Designing a nanobody against a DUF1330 domain-containing protein

The target is a DUF1330 domain-containing protein from Pseudomonadota.

Target sequence: MTAFYIGQHEIDDEAAFADYLKQTRPFIEKHGGRYLTKAGTHEMLEGPRPSRVVVVEFPSKRAIKDWYNDPGYRPLIAKRHAAARSVMIAVEGQ

Starting nanobody, numbered sequentially rather than by an antibody scheme: QVQLQESGGGLVQAGGSLRLSCAASGSLFSSDIAGWYRQAPGKQREFVAISIDGETVYAGSVKGRFTISRDNAKNTVYLQMNSLEPEDTAVYYCNVMQGSKDYWGQGTQVTVSA

The two are predicted to dock like this:
Amino acid sequence: MTAFYIGQHEIDDEAAFADYLKQTRPFIEKHGGRYLTKAGTHEMLEGPRPSRVVVVEFPSKRAIKDWYNDPGYRPLIAKRHAAARSVMIAVEGQ
Amino acid sequence: QVQLQESGGGLVQAGGSLRLSCAASGSLFSSDIAGWYRQAPGKQREFVAISIDGETVYAGSVKGRFTISRDNAKNTVYLQMNSLEPEDTAVYYCNVMQGSKDYWGQGTQVTVSA
């Protein structure tokens, strides 16, 4: 049953966040993630605008958790925390 | 094995515009990460922009003035640079990451005169 990772990021350090994105991409792909949304196209219907919004489809919510807990990804979490304030959500699809 | 060749650099007056091109020797796929970095004399190479799967991130100093784009049919990455300032003077490097492989061009000089 497919699931979705939804990321909202307020980027504080653009260079550090770009490095995080480059290093993180292989881990998302390793766990079967597929990006569903075009960058920079989010429009606010209400509320403050986050710097970045991403939606990534995974084969299961387990796959999202396996990505998040991947030993290779774990150090990148510290890089993301240093570069951005994030809300990261896993939700099941229908 | 991707080889990258930048072009479009040169001398320009402050307030002017330049468009850099980066030609890739192989196919560029939408999943590839493309980027631009720059290095001024006596400074470390610094991030300018990346394009990743339809998303873009810019350094704060260039946001609103520079635009990264790509034409995958032509295997080319672009950097449109508007409202140039003397502090934009640097060698600009193209970067492409395919999977885990990170490729760099030789650089093109941009000089912005006051």

Every structure and binding outcome here is a prediction, with no measurement behind it.

The first trial changes the binder's Glu55 to Gln, Met97 to Glu and Asp102 to Tyr. Glu55, in CDR2, touches target Ala39 and forms a salt bridge with target Arg52. In CDR3, Met97 leans on target Lys22, and Asp102 pairs with its charge. The variant is inferior by the score and has no reliable placement. Removing the bridging acids may matter, but we cannot single out a mutation.

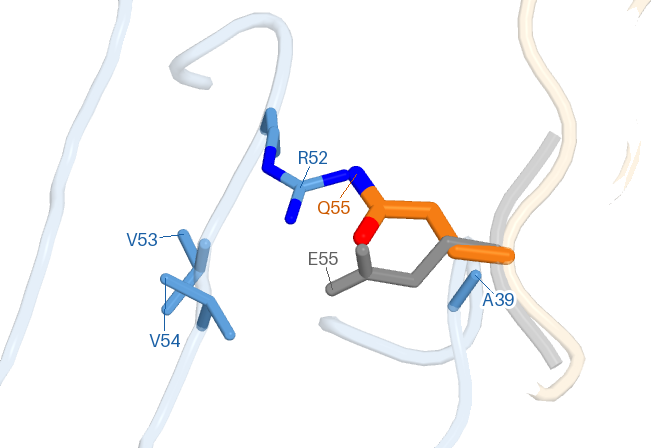
Glu55 to Gln, overlaid on the earlier pose near target Ala39 and Arg52, with the old side chain gray, the new one orange and the target blue. The close-ups each come from a single predicted structure, whose polar contacts are dashed; some don't hold up in repeat predictions, and the text doesn't count them.

Back on the starting design, we take Val57 to Leu. This CDR2 valine only grazes target Glu14 and Leu21. Predicted binding is much stronger, and we keep the mutation. Leucine rests against Glu14 and Ala18 on the target's helix, and the binder's Tyr58 gains a backbone hydrogen bond to Glu14. The extra carbon probably closes a gap that valine leaves open.

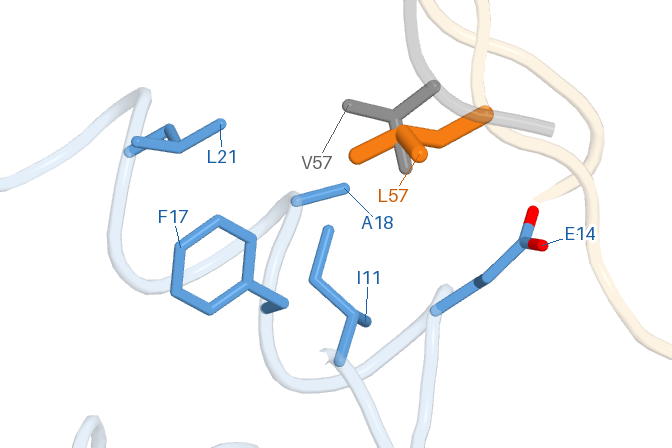
Val57 to Leu beside target Glu14, Ala18 and Leu21.

Next come Ser31 to Val, Asp53 to Arg and Asp102 to Lys. Ser31, in CDR1, makes a backbone hydrogen bond to target Arg25. Asp53, in CDR2, bridges to target Arg25 and Arg52, while Asp102 bridges to target Lys22. The combination is predicted to be very harmful. No dependable complex emerges, plausibly because positive side chains now face positive partners.

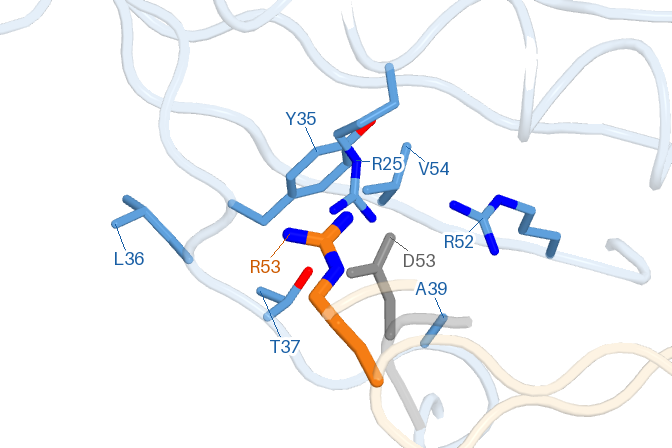
Asp53 to Arg, overlaid on the earlier pose near target Arg25, Tyr35 and Arg52.

In CDR3 we try Met97 to His and Ser100 to Gly. Both original residues lie against target Pro26, and the methionine also touches target Lys22. Predicted binding is weaker. Histidine hydrogen bonds to the Lys22 backbone, but contact with Pro26 nearly disappears, which may cost more than the new bond returns.

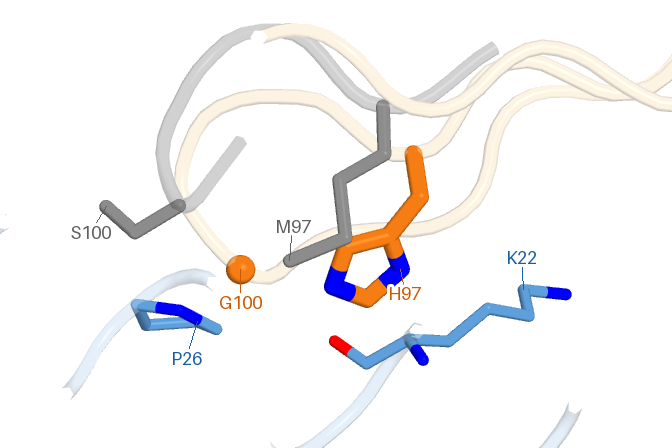
Met97 to His and Ser100 to Gly, with target Lys22 and Pro26.

Now consider Ile33 to Leu, in CDR1, where isoleucine nestles against target Lys22 and Arg25. By the score, this design is inferior. Leucine keeps the same partners, although the binder's Asp53 loses its bridge to target Arg52. The contacts at position 33 do not explain the result.

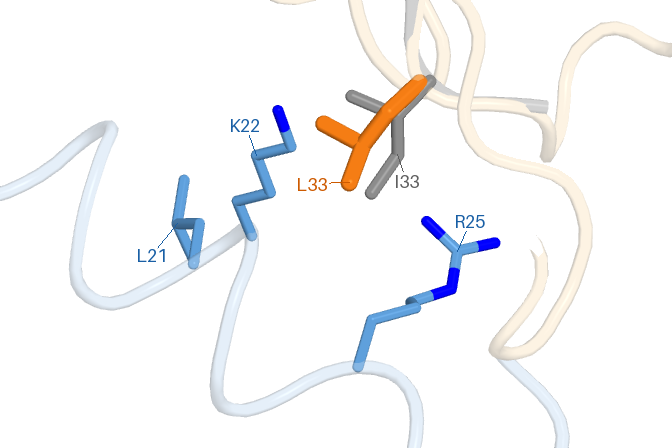
Ile33 to Leu near target Leu21, Lys22 and Arg25.

Asp102 to Glu lengthens the binder acid that pairs with target Lys22. The mutation is predicted to be harmless, with no real gain, so aspartate stays. The salt bridge survives, presumably because the flexible lysine can meet either length.

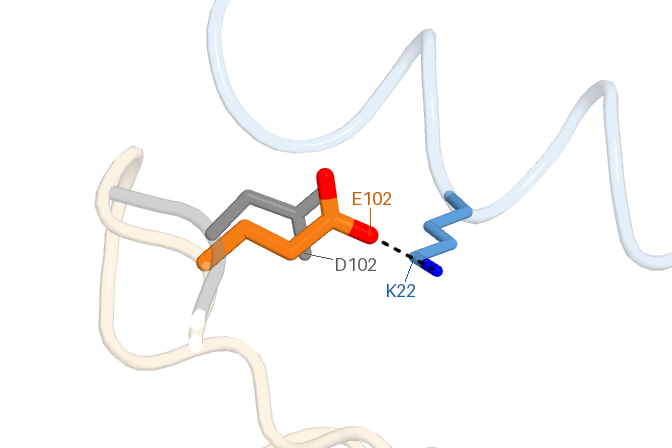
Asp102 to Glu opposite target Lys22.

The next trial combines Ile52 to Trp, Asp53 to Asn and Ser100 to Gly. Ile52, in CDR2, touches target Leu21, Asp53 holds the target's arginines, and Ser100 meets target Pro26. Predicted binding is far weaker. Tryptophan still reaches Leu21, but glycine hardly meets Pro26, and asparagine only brushes target Tyr35 and Lys38. The lost charge is a likely contributor, though it is not tested alone.

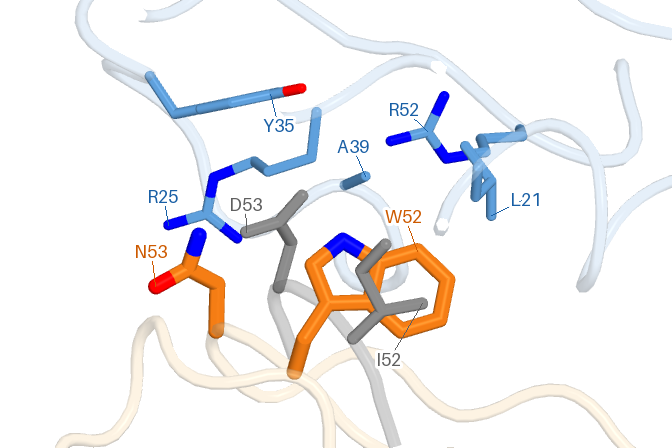
Asp53 to Asn and Ile52 to Trp among target Leu21, Arg25, Tyr35 and Arg52.

We turn to Glu55 to Leu, at the binder position that touches target Ala39 and bridges to target Arg52. The result is far superior by the score and becomes the best design so far. Leucine lies against Arg52, whose long side chain offers a nonpolar surface as well as a charge. Elsewhere, the binder's Asp53 gives up target Arg25 and meets target Lys38, and its Ser100 gains hydrogen bonds to target Glu29. Nonpolar packing seems worth more here than the salt bridge.

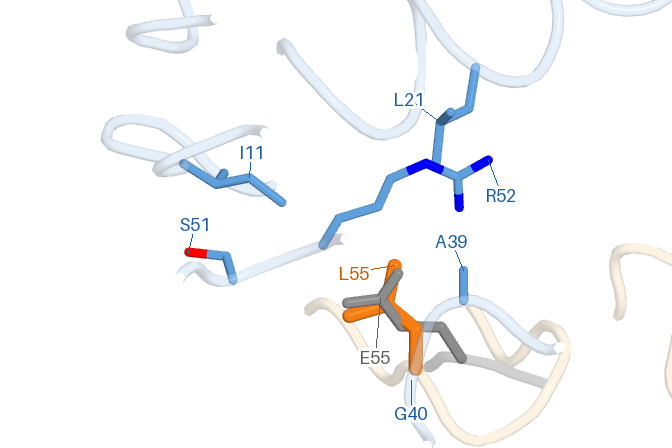
Glu55 to Leu near target Leu21, Ala39 and Arg52.

On that design we make Ile33 to Val, Asp53 to Tyr and Asp102 to Glu. Ile33 contacts target Lys22 and Arg25, Asp53 sits at target Lys38 and Gly40, and Asp102 pairs with Lys22. Together they are predicted to be very harmful. Tyrosine reaches target Arg25 and Tyr35, but the shorter valine lets go of Lys22. Glutamate keeps its bridge and was tolerated earlier, so suspicion falls on the other two.

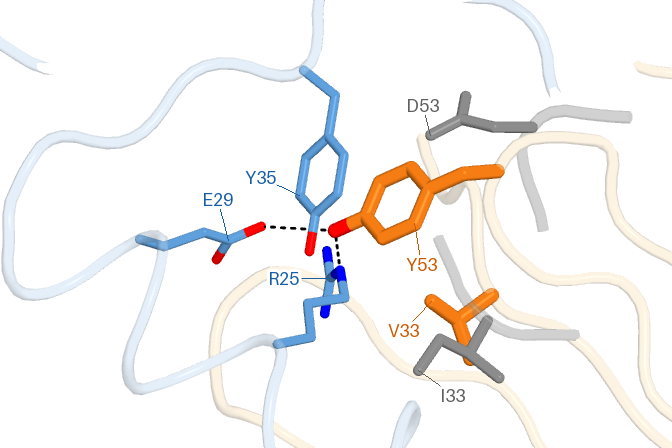
Asp53 to Tyr and Ile33 to Val, with the earlier binder overlaid on the new pose near target Arg25, Glu29 and Tyr35.

Asn95 to Trp and Gly99 to Phe put aromatic rings into CDR3. Asn95 hydrogen bonds to target Lys22, and Gly99 skims target Arg25 and Glu29. Predicted binding comes out much weaker. Phenylalanine finds little to touch. Tryptophan presses on Lys22, which loses its contacts with the binder's Ile33 and Asp102, suggesting that the ring crowds out the lysine's partners.

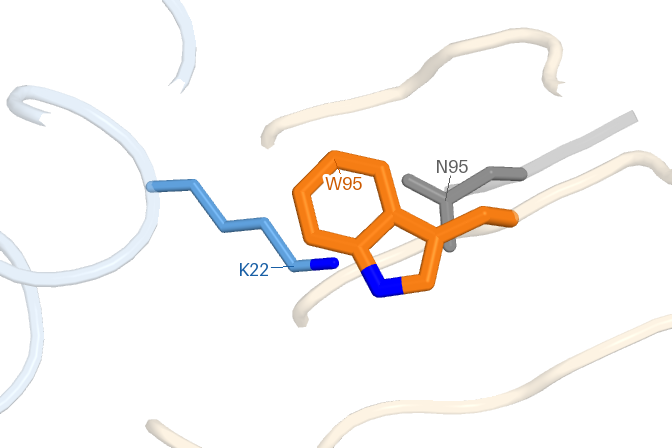
Asn95 to Trp beside target Lys22.

Then we pair Ser31 to Asn with Ile52 to Trp. Ser31 has its backbone bond to target Arg25, which Ile52 now scarcely reaches. The pair is predicted to be helpful, and both go forward. Asparagine preserves the bond, while tryptophan spreads across target Leu21, Arg25, Tyr35, Ala39 and Arg52. Filling this space may be the benefit, although neither mutation is tested separately.

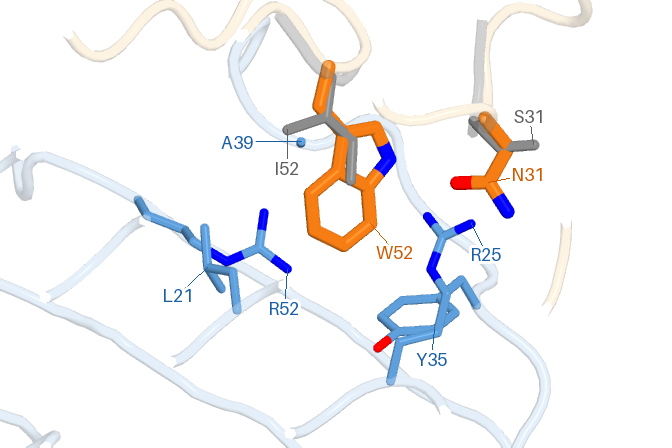
Ile52 to Trp and Ser31 to Asn among target Leu21, Arg25, Tyr35, Ala39 and Arg52.

What about Leu55 to Ser? The binder's leucine currently rests on target Ala39. This variant is far inferior by the score. Serine hydrogen bonds to the backbone of target Thr37 and Ala39, but the binder shifts and its Trp52 loses Ala39. As with glutamate, a polar group seems a poor substitute for leucine's nonpolar bulk.

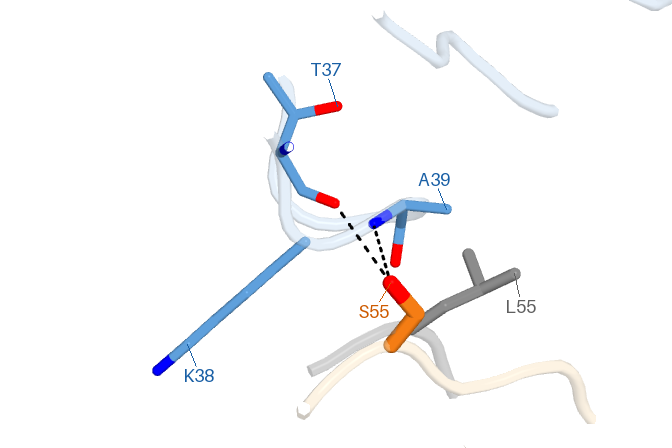
Leu55 to Ser, with the earlier binder overlaid on the new pose near target Thr37, Lys38 and Ala39.

The following trial brings Phe29 to Ser, Trp52 to Ile and Gly54 to Asp. Phe29, in CDR1, has no lasting target contact, Trp52 covers the patch from target Leu21 to Arg52, and Gly54, in CDR2, lightly touches target Gly40 and Thr41. Predicted binding is stronger, and we carry all three forward. Ser29 makes no steady contact either, and Ile52 retains only target Ala39. Asp54, however, settles against Gly40 and Thr41 and makes a backbone hydrogen bond with Ala39, while the binder's Asn31 adds a hydrogen bond to target Arg25 and touches target Tyr35. A closer fit to the target's loop may outweigh the lost ring, but the credit belongs to the set.

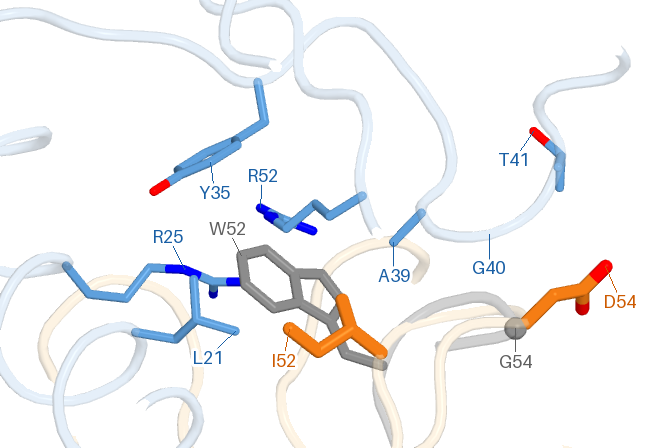
Trp52 to Ile and Gly54 to Asp near target Tyr35, Ala39, Gly40 and Thr41.

From there we try Ser30 to Pro, Leu57 to Tyr and Met97 to His. Ser30, in CDR1, grazes target Lys38, Leu57 meets target Glu14 and Ala18, and Met97 lies along target Lys22, Arg25 and Pro26. The score rates the variant far inferior. It has no trustworthy placement, so there are no new contacts to explain why.

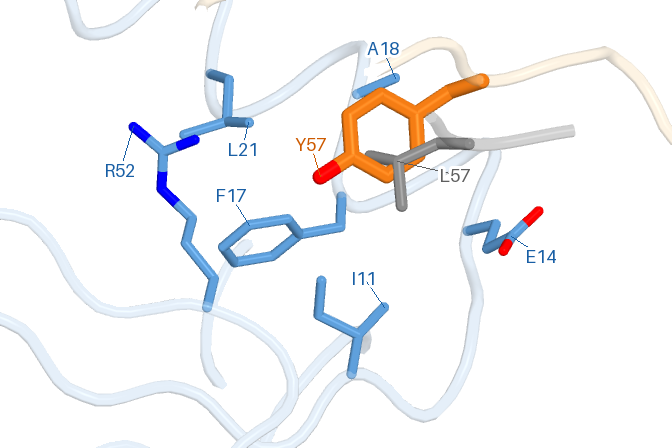
Leu57 to Tyr near target Glu14, Ala18 and Leu21.

Now we take Leu57 to Tyr alone, again replacing the leucine against target Glu14 and Ala18. It is predicted to be very harmful. Tyrosine touches more, adding target Ile11, Phe17 and Leu21, yet the binder's Asn31 loses target Tyr35 and a bond to Arg25, and its Ile52 loses target Ala39. If valine is too small here, tyrosine is probably too large, disturbing the fit elsewhere.

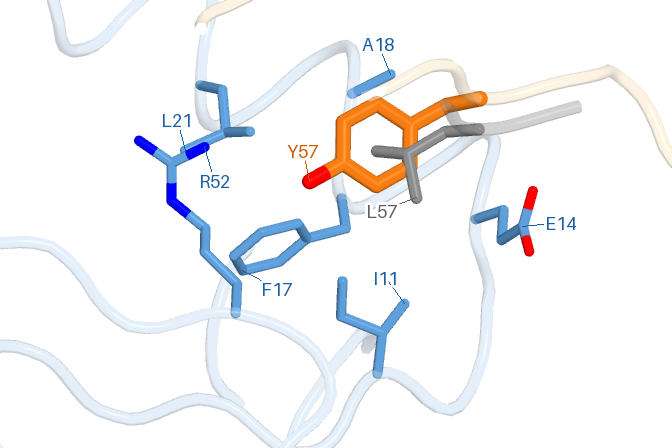
Leu57 to Tyr among target Ile11, Glu14, Phe17, Ala18 and Leu21.

We also test Leu55 to Ile with Asn95 to Asp. Leu55 touches target Ala39 and shares a backbone hydrogen bond with it, and Asn95 hydrogen bonds to target Lys22. Predicted binding is much weaker. Aspartate forms a salt bridge with Lys22, and isoleucine contacts target Ala39, Gly40 and Arg52 but lacks the backbone bond. Its branching close to the backbone may strain the loop, though either mutation could be responsible.

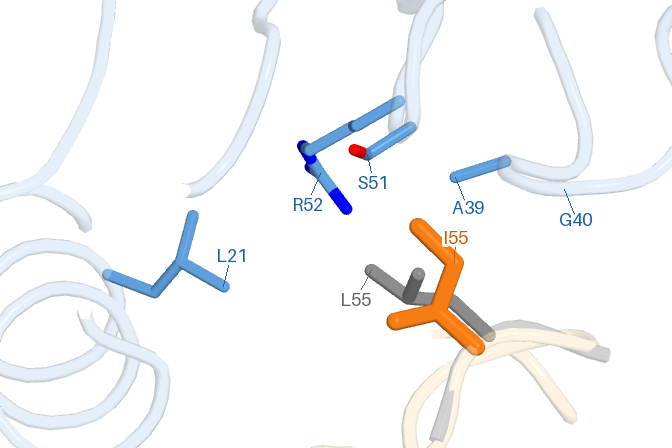
Leu55 to Ile near target Ala39, Gly40 and Arg52.

The best design overall carries Phe29 to Ser, Ser31 to Asn, Gly54 to Asp, Glu55 to Leu and Val57 to Leu. It is far superior to the start by the score, and its interface is modelled with confidence.

Final sequence: QVQLQESGGGLVQAGGSLRLSCAASGSLSSNDIAGWYRQAPGKQREFVAISIDDLTLYAGSVKGRFTISRDNAKNTVYLQMNSLEPEDTAVYYCNVMQGSKDYWGQGTQVTVSA

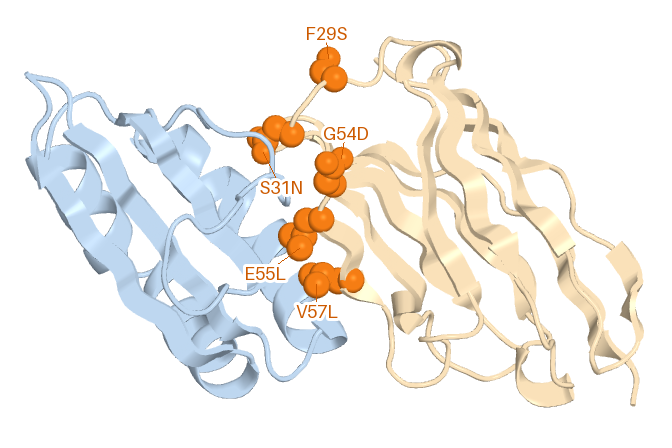
The final complex, with the target pale blue, the binder pale orange and side chains that differ from the start as orange spheres.

So what does this target want? The predictions most clearly favor leucine at binder positions 57 and 55, one against the helix at target Glu14 and Ala18, the other against the loop at target Ala39. The binder's Phe47, Ile50 and Lys63 support the helix contact, while its Asp53 and Asp54 follow the loop. Around target Lys22, they favor a binder with Ile33, Asn95, Met97 and an acid of either length at 102. The binder's Asn31 and Ser100 supply hydrogen bonds to target Arg25 and Glu29, respectively.

The predictions argue against serine at binder position 55, tyrosine at 57 and leucine at 33. Less directly, since these changes come only in combinations, they discourage replacing Asp53, reversing the charge at 102 or putting a large ring at 95. Throughout, they favor a side chain that fits its space and preserves its neighbors' contacts over one that simply touches more.